Q: The target is a putative restriction endonuclease domain-containing protein from the Terrabacteria group.

Target sequence: MVRHRFSAEDFHRMGEAGILPEDARVELVQGEVLEMSPVGKRHVYALNALLDLLAPLRGQVVLSVQNPLVLEPETEVYPDLVLLRPPREAYRNRLPEGKDALLVIEVAESSLDYDLRVKVPLYAQAGVPEVWVLDLTRDRLHRFSEPQGGAYRYHQTLEEGMLEVLGLSFPLQEVLP

Starting minibinder: SSDDGVYTPATLLIYVKKQIFKDKIKLANATSGIDRKEIIEKLKYQGELHDLFVSFIEKNRNN

This is the structural model for those sequences.
Amino acid sequence: MVRHRFSAEDFHRMGEAGILPEDARVELVQGEVLEMSPVGKRHVYALNALLDLLAPLRGQVVLSVQNPLVLEPETEVYPDLVLLRPPREAYRNRLPEGKDALLVIEVAESSLDYDLRVKVPLYAQAGVPEVWVLDLTRDRLHRFSEPQGGAYRYHQTLEEGMLEVLGLSFPLQEVLP
Amino acid sequence: SSDDGVYTPATLLIYVKKQIFKDKIKLANATSGIDRKEIIEKLKYQGELHDLFVSFIEKNRNN
């Protein structure tokens, strides 16, 4: 017998049925329902700073905040921030997929190892062109670009300097708490 | 284990049984037809999920 994995449909039915704990934050990863890491004050600050700094891109992208991104039929993650291809109306009747993402940003503290070892390879496999993992434990940013199979061809680590996306530029220091 | 942040079929079965119990009580106490319809629909989904989780557990036992 093949070991059964939960589909995204199964996962959504669990939410609709109200069976998970009221405060549960979960993702579907390769057919498994996984609990997301707790969110602390440094995470909240950094995400809000990113939203303020990326706000000028509204209209050029859709800013998706802690909302679903479908990477494959049995994987639905909830990244802290996604810059999605416009227009917003494209997502009226379907969830965004990896091909719809221009940039995925994960703000990581307790989740750092999980984000780097599990989520980044899944983003690469889904063809997400660029991923940022903001490492709040060491106040640095991992930048991954050019997906090739289950990995990114380029991996850059920044401890200072400017972040750039779609012609917008801002210092890393303005994101860090 | 469930402490590692994974919701196994066995854990999910416990949760769905608990929620079925709670929603049957809510149904018995519901005062509007709209509320009753919503609870009945939710109980239907919960029953389907219950059977799915049982099937996963039984398949693992028989393998």

A: All structures and outcomes here are computed predictions, with no binding measurements behind them.

Q: What happens on changing the binder's valine 16 to asparagine and glutamine 19 to glycine?

A: Both sit in helix 1 against target Ile19, and Gln19 also meets target Gly18. Predicted affinity is much lower, with no reliable placement of the binder. Losing nonpolar cover over that isoleucine is a likely cause.

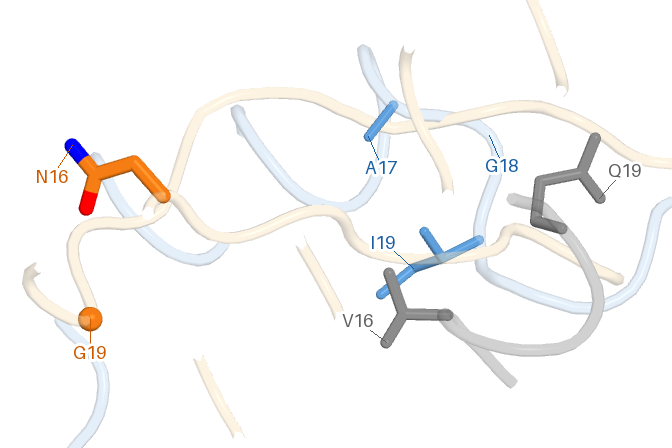
Valine 16 to asparagine and glutamine 19 to glycine, overlaid on the earlier pose near target Gly18 and Ile19, with old side chains gray, new ones orange and target residues blue. Here and below, any dashes link polar atoms that lie close in one sampled model; the text follows the consensus of the predictions, so the two can differ.

Q: What about leucine 12 to phenylalanine with glutamate 48 to glutamine?

A: Leu12, in helix 1, touches target Phe6 and Met14, while Glu48, in helix 2, forms a salt bridge with target Arg13. This variant has lower predicted affinity and an uncertain pose. The larger ring may crowd the patch, or the lost charge may matter.

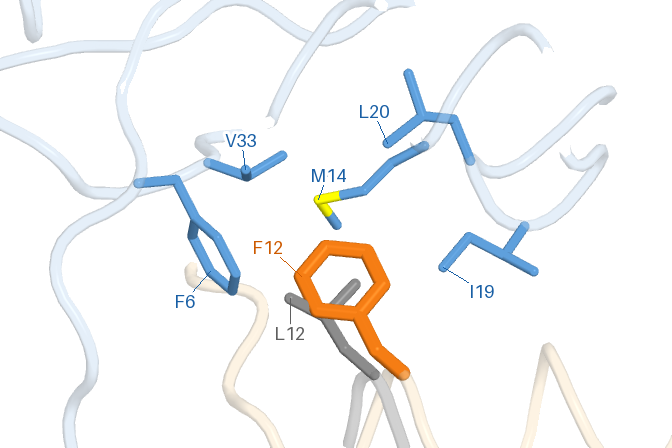
Leucine 12 to phenylalanine, near target Phe6 and Met14.

Q: And valine 16 to alanine with leucine 49 to lysine?

A: Val16 meets target Ile19, and Leu49, in helix 2, lies against target Arg13 and Met14. Predicted affinity is far lower, and no dependable pose emerges. Lysine would bring positive charge beside the arginine, while alanine offers less nonpolar surface.

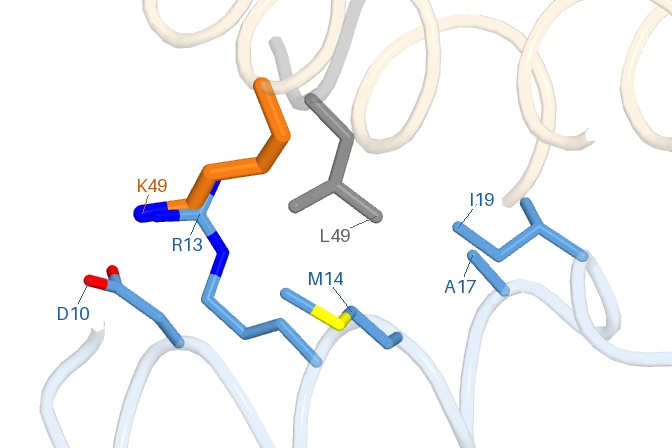
Leucine 49 to lysine, overlaid on the earlier pose beside target Arg13 and Met14.

Q: How do glutamine 19 to tyrosine and phenylalanine 53 to leucine fare?

A: Gln19 touches target Gly18 and Ile19; Phe53, in helix 2, spans target Phe6, Met14 and Ile19. The pair gives much lower predicted affinity, leaving the arrangement unresolved. Leucine may underfill that hydrophobic patch, or tyrosine may fit poorly.

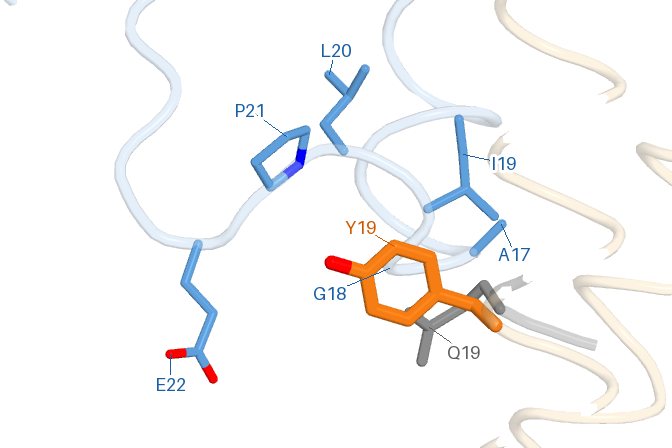
Glutamine 19 to tyrosine, by target Gly18 and Ile19.

Q: What of glycine 5 to threonine and glutamate 48 to tryptophan?

A: Gly5, in the opening loop, shares a backbone hydrogen bond with target Glu35, and Glu48 pairs with target Arg13. Predicted affinity is lower. The new contacts are uncertain, but branched threonine could strain the loop, and tryptophan cannot form a salt bridge.

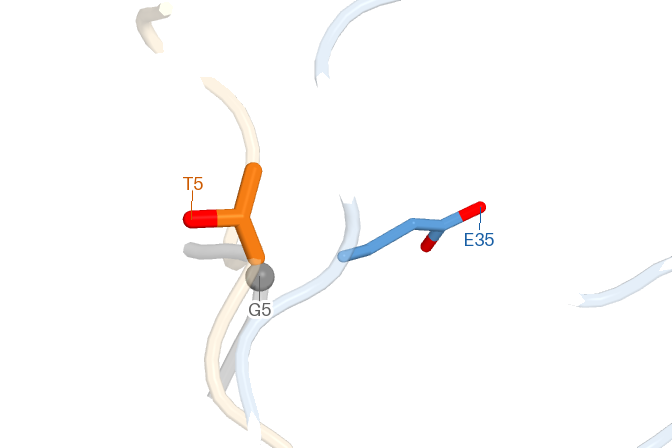
Glycine 5 to threonine, beside target Glu35.

Q: And leucine 12 to alanine with tyrosine 15 to phenylalanine?

A: Leu12 rests on target Phe6 and Met14, and Tyr15, a helical turn along, on target Pro21. The result is much lower predicted affinity, without a trustworthy pose. Shortening leucine plausibly leaves a cavity, though the missing tyrosine hydroxyl could contribute.

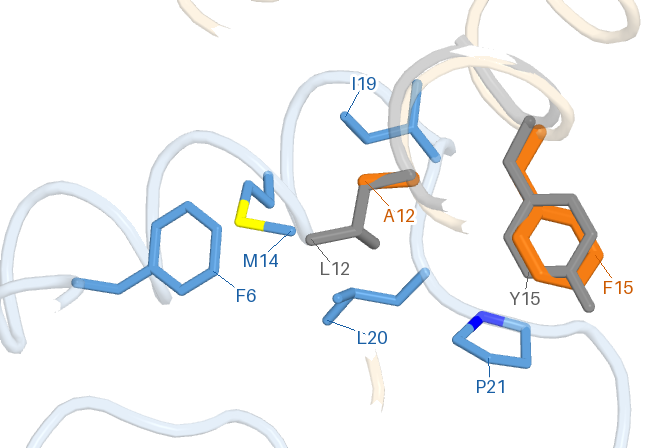
Leucine 12 to alanine and tyrosine 15 to phenylalanine, with target Phe6, Met14 and Pro21.

Q: What does phenylalanine 56 to tryptophan do alone?

A: Phe56, late in helix 2, contacts target His4 and Phe6. Predicted affinity is lower, so the start remains the best design so far. The binder's placement becomes doubtful; perhaps the double ring is too bulky here.

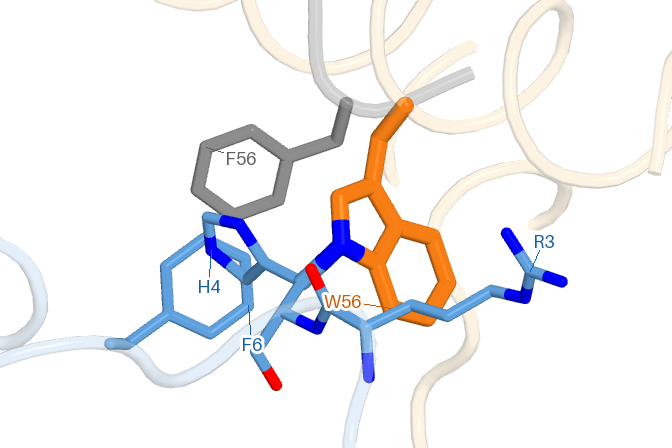
Phenylalanine 56 to tryptophan, near target His4 and Phe6.

Q: And tyrosine 45 to leucine?

A: Tyr45, in helix 2, only grazes target Arg13, Glu16 and Ala17. Predicted affinity is much higher, making this the best design so far. Leu45 settles against all three. A smaller aliphatic side chain probably fits this target helix better, meeting the alanine and the carbon stems of the charged residues.

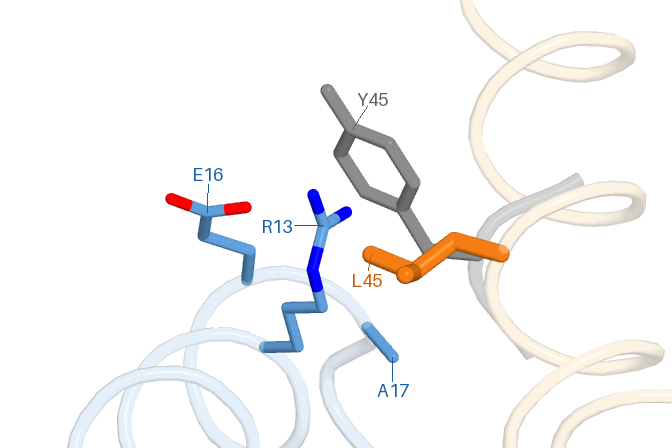
Tyrosine 45 to leucine, with target Arg13, Glu16 and Ala17.

Q: From there, what about serine 2 to proline and tyrosine 15 to leucine?

A: Ser2, in the opening loop, has no lasting contact, while Tyr15 now touches target Ile19 and Pro21. Predicted affinity is higher, and both replacements carry forward. Pro2 meets target Glu35, and Leu15 keeps only the isoleucine contact. Proline may steady the loop, but either replacement could supply the gain.

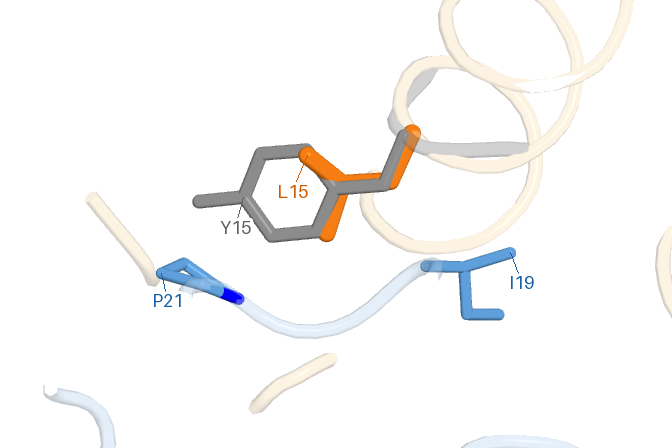
Tyrosine 15 to leucine, near target Ile19 and Pro21.

Q: What follows from leucine 15 to isoleucine?

A: Leu15 leans on target Ile19. Predicted affinity is about the same, so leucine stays. Ile15 makes the same contact while others shift around the interface, suggesting that either branching pattern fits.

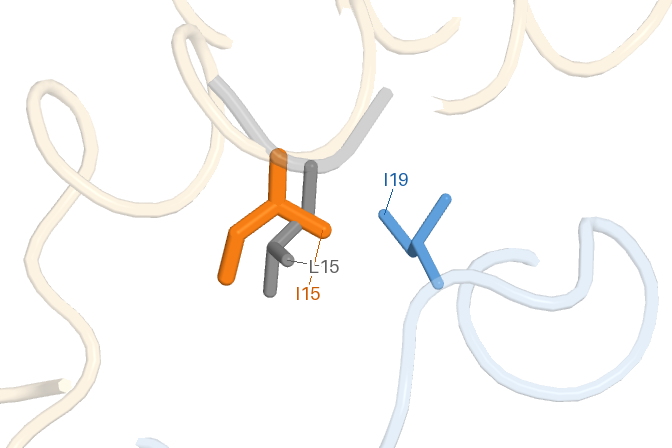
Leucine 15 to isoleucine, beside target Ile19.

Q: And glycine 5 to asparagine with proline 9 to isoleucine?

A: Gly5 bonds to the backbone of target Glu35, and Pro9, early in helix 1, brushes target Phe6. Together they give lower predicted affinity. Asn5 keeps the bond and Ile9 rests against the phenylalanine, while binder Leu52 loses target Asp10. With other contacts gained, these changes do not clearly explain the drop.

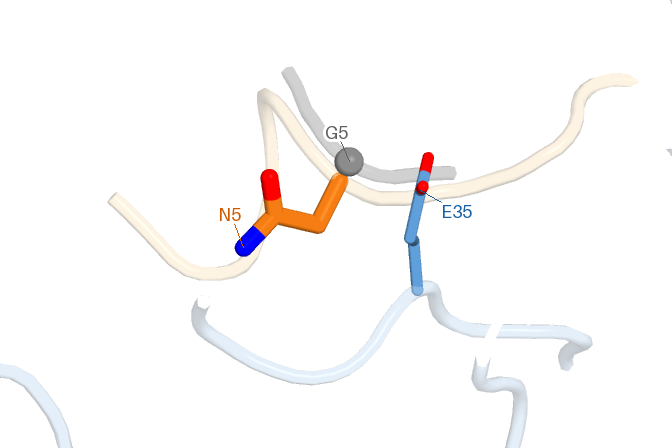
Glycine 5 to asparagine, beside target Glu35.

Q: How about leucine 45 to tyrosine and leucine 52 to alanine?

A: Leu45 covers target Arg13, Glu16 and Ala17; Leu52, also in helix 2, bridges target Phe6 and Asp10. Predicted affinity is far lower. Tyr45 misses the glutamate, Ala52 makes no lasting contact, and binder Leu12 and Phe53 both lose target Met14. Added bulk at one site and a gap at the other may unseat the helices.

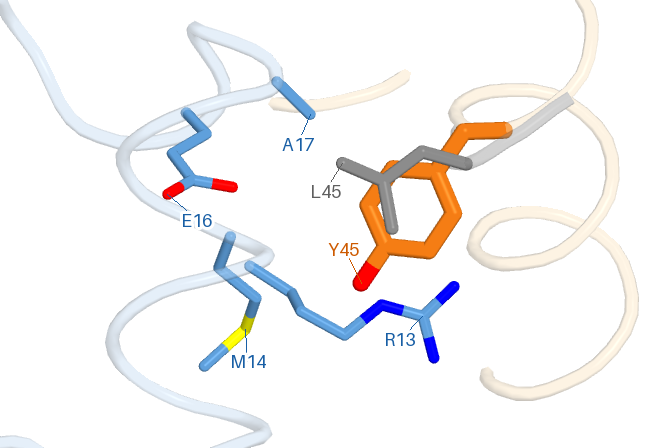
Leucine 45 to tyrosine, with target Arg13, Glu16 and Ala17.

Q: And leucine 45 to arginine with leucine 52 to glycine?

A: These same leucines line the target helix from Asp10 to Ala17. Predicted affinity again comes out much lower. Arg45 only skims target Glu16, Gly52 holds no contact, and binder Phe56 loses target Phe6. Repulsion from target Arg13, lost nonpolar surface and glycine's tendency to loosen helices could all contribute.

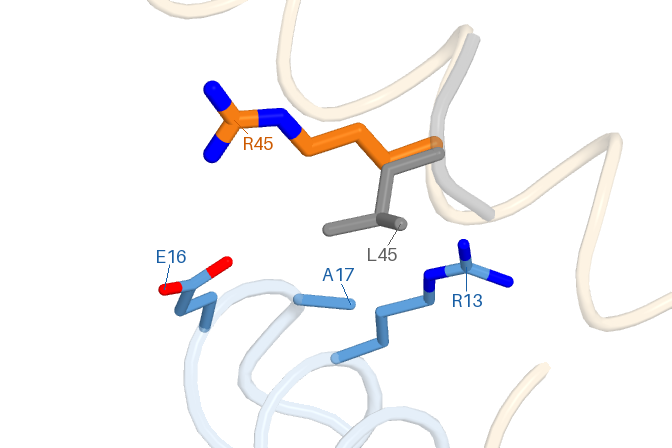
Leucine 45 to arginine, near target Arg13, Glu16 and Ala17.

Q: What happens with phenylalanine 56 to alanine and lysine 59 to phenylalanine?

A: Phe56 currently touches target His4, Arg5 and Phe6; Lys59, near the end of helix 2, has no regular partner. Predicted affinity is higher, and this becomes the best design so far. Ala56 still meets target His4 and Phe6, Phe59 lies along target Val2, Arg3 and His4, and binder Asn60 hydrogen-bonds to that histidine's backbone. Moving the ring one turn along seems to engage more of the target's N-terminal stretch.

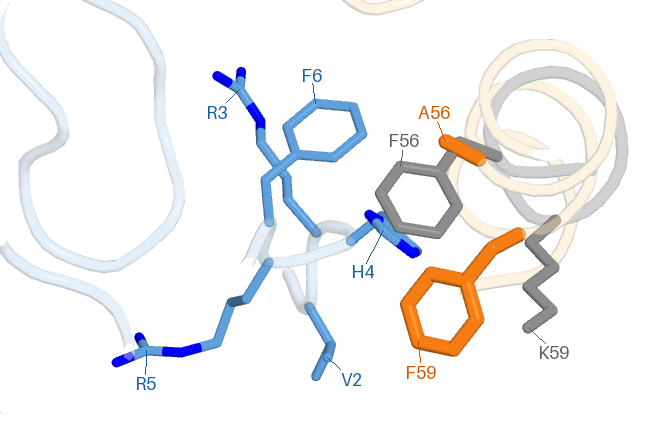
Phenylalanine 56 to alanine and lysine 59 to phenylalanine, along target Val2 through Phe6.

Q: And valine 6 to isoleucine with asparagine 63 to glutamine?

A: Both are loop residues: Val6 touches target Leu34, and Asn63 touches target Val2 and shares a backbone hydrogen bond with it. Predicted affinity is essentially unchanged, and neither is kept. Both new residues retain their partners, though the hydrogen bond disappears, hinting that it matters little.

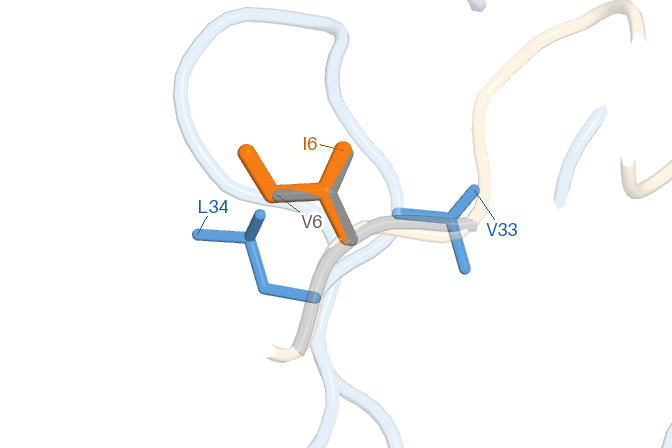
Valine 6 to isoleucine, by target Val33 and Leu34.

Q: What about phenylalanine 53 to valine and phenylalanine 59 to lysine?

A: Phe53 covers target Phe6, Met14 and Ile19, and Phe59 covers target Val2 through His4. This variant's predicted affinity is lower. Val53 scarcely reaches target Phe6, and Lys59 keeps only target His4. Both rings probably provide useful broad surfaces, though their shares cannot be separated.

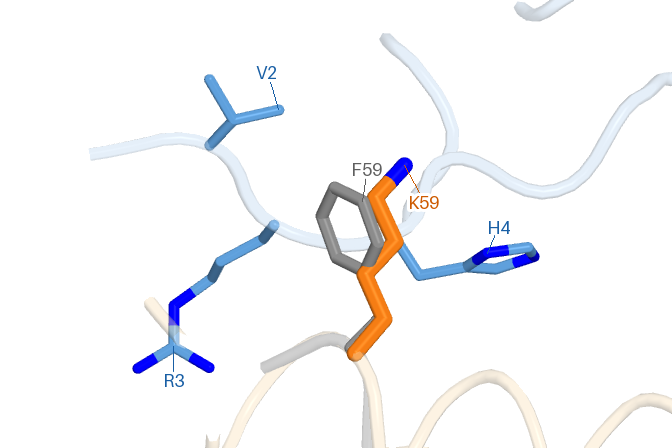
Phenylalanine 59 to lysine, with target Val2, Arg3 and His4.

Q: How does leucine 45 to methionine compare?

A: Leu45 sits against target Arg13, Glu16 and Ala17. Predicted affinity holds about level, and leucine remains. Methionine reaches the same residues, consistent with a preference for a medium-sized nonpolar side chain.

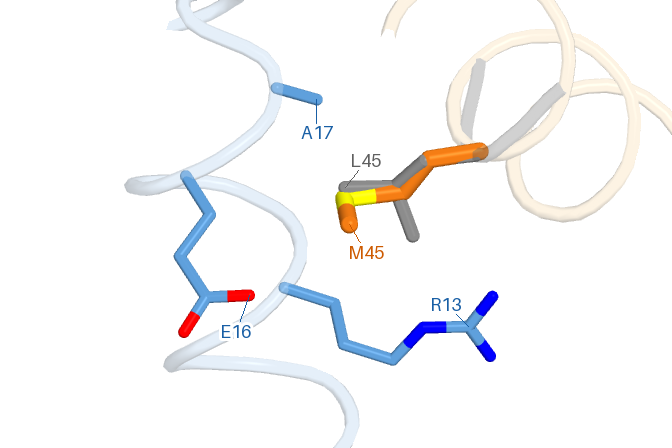
Leucine 45 to methionine, beside target Arg13, Glu16 and Ala17.

Q: And lysine 42 to threonine with glutamate 48 to glutamine?

A: Lys42, in helix 2, touches target Ala17, and Glu48 has its salt bridge to target Arg13. There is little change in predicted affinity, so neither carries forward. Thr42 hardly reaches the alanine, while Gln48 hydrogen-bonds to the arginine. A neutral polar partner appears sufficient here.

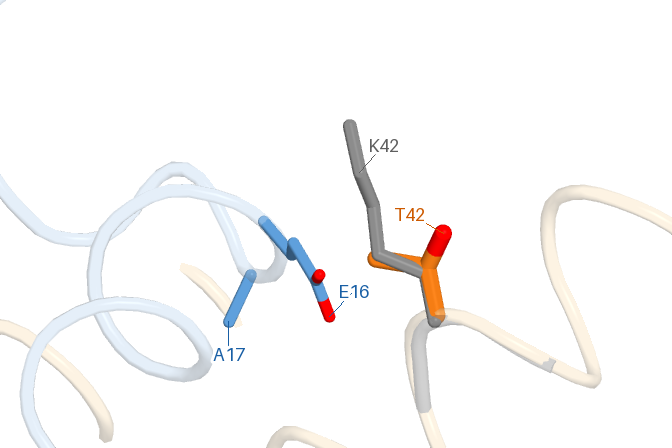
Lysine 42 to threonine, near target Glu16 and Ala17.

Q: What of leucine 49 to glutamate and asparagine 63 to aspartate?

A: Leu49 contacts target Arg13 and Met14, and Asn63 holds target Val2. Predicted affinity is much lower. Glu49 gains a salt bridge with the arginine but loses the methionine, Asp63 merely grazes target Met1, and binder Pro2 and Gln19 lose their contacts. The salt bridge probably cannot repay the cost of putting charge in a hydrophobic patch, though the terminal replacement may contribute.

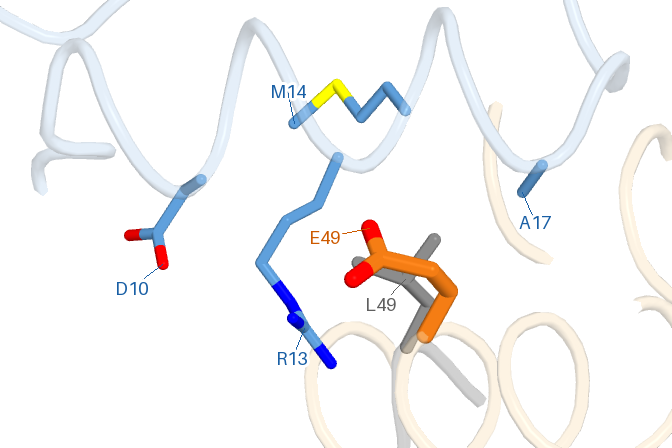
Leucine 49 to glutamate, with target Arg13 and Met14.

Q: Which design ranks best overall?

A: It combines serine 2 to proline, tyrosine 15 to leucine, tyrosine 45 to leucine, phenylalanine 56 to alanine and lysine 59 to phenylalanine, with much higher predicted affinity than the start.

Its sequence: SPDDGVYTPATLLILVKKQIFKDKIKLANATSGIDRKEIIEKLKLQGELHDLFVSAIEFNRNN

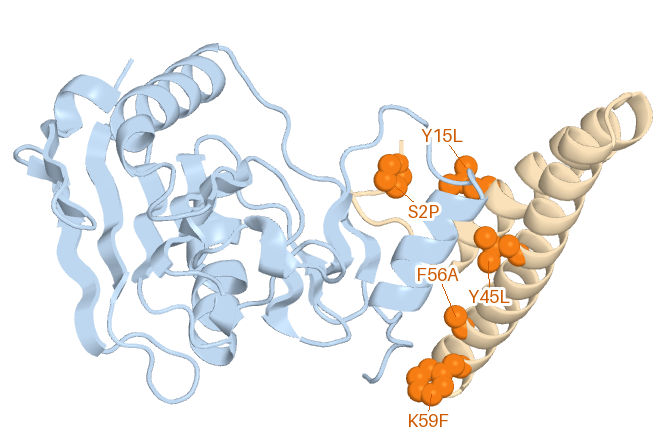
The whole final complex, with the target pale blue, the binder pale orange and side chains that differ from the start as orange spheres.

Q: What does this target want from a binder?

A: The predictions favor hydrophobic cover over target Phe6, Met14 and Ile19, supplied by binder Leu12, Val16, Leu49, Leu52 and Phe53, although that evidence comes from paired replacements. The clearest single preference is at binder position 45, where leucine or methionine suits target Arg13, Glu16 and Ala17.

Around that center, the favored design keeps backbone hydrogen bonds from binder Gly5 and Tyr7 to target Glu35 and Val33, and a polar partner for target Arg13 at binder position 48. Binder Pro2 with Leu15, and Ala56 with Phe59, are favored as pairs.

On the binder, the predictions argue against shrinking the central hydrophobic side chains, placing charge at 45 or 49, and using tyrosine at 45 or tryptophan at 56.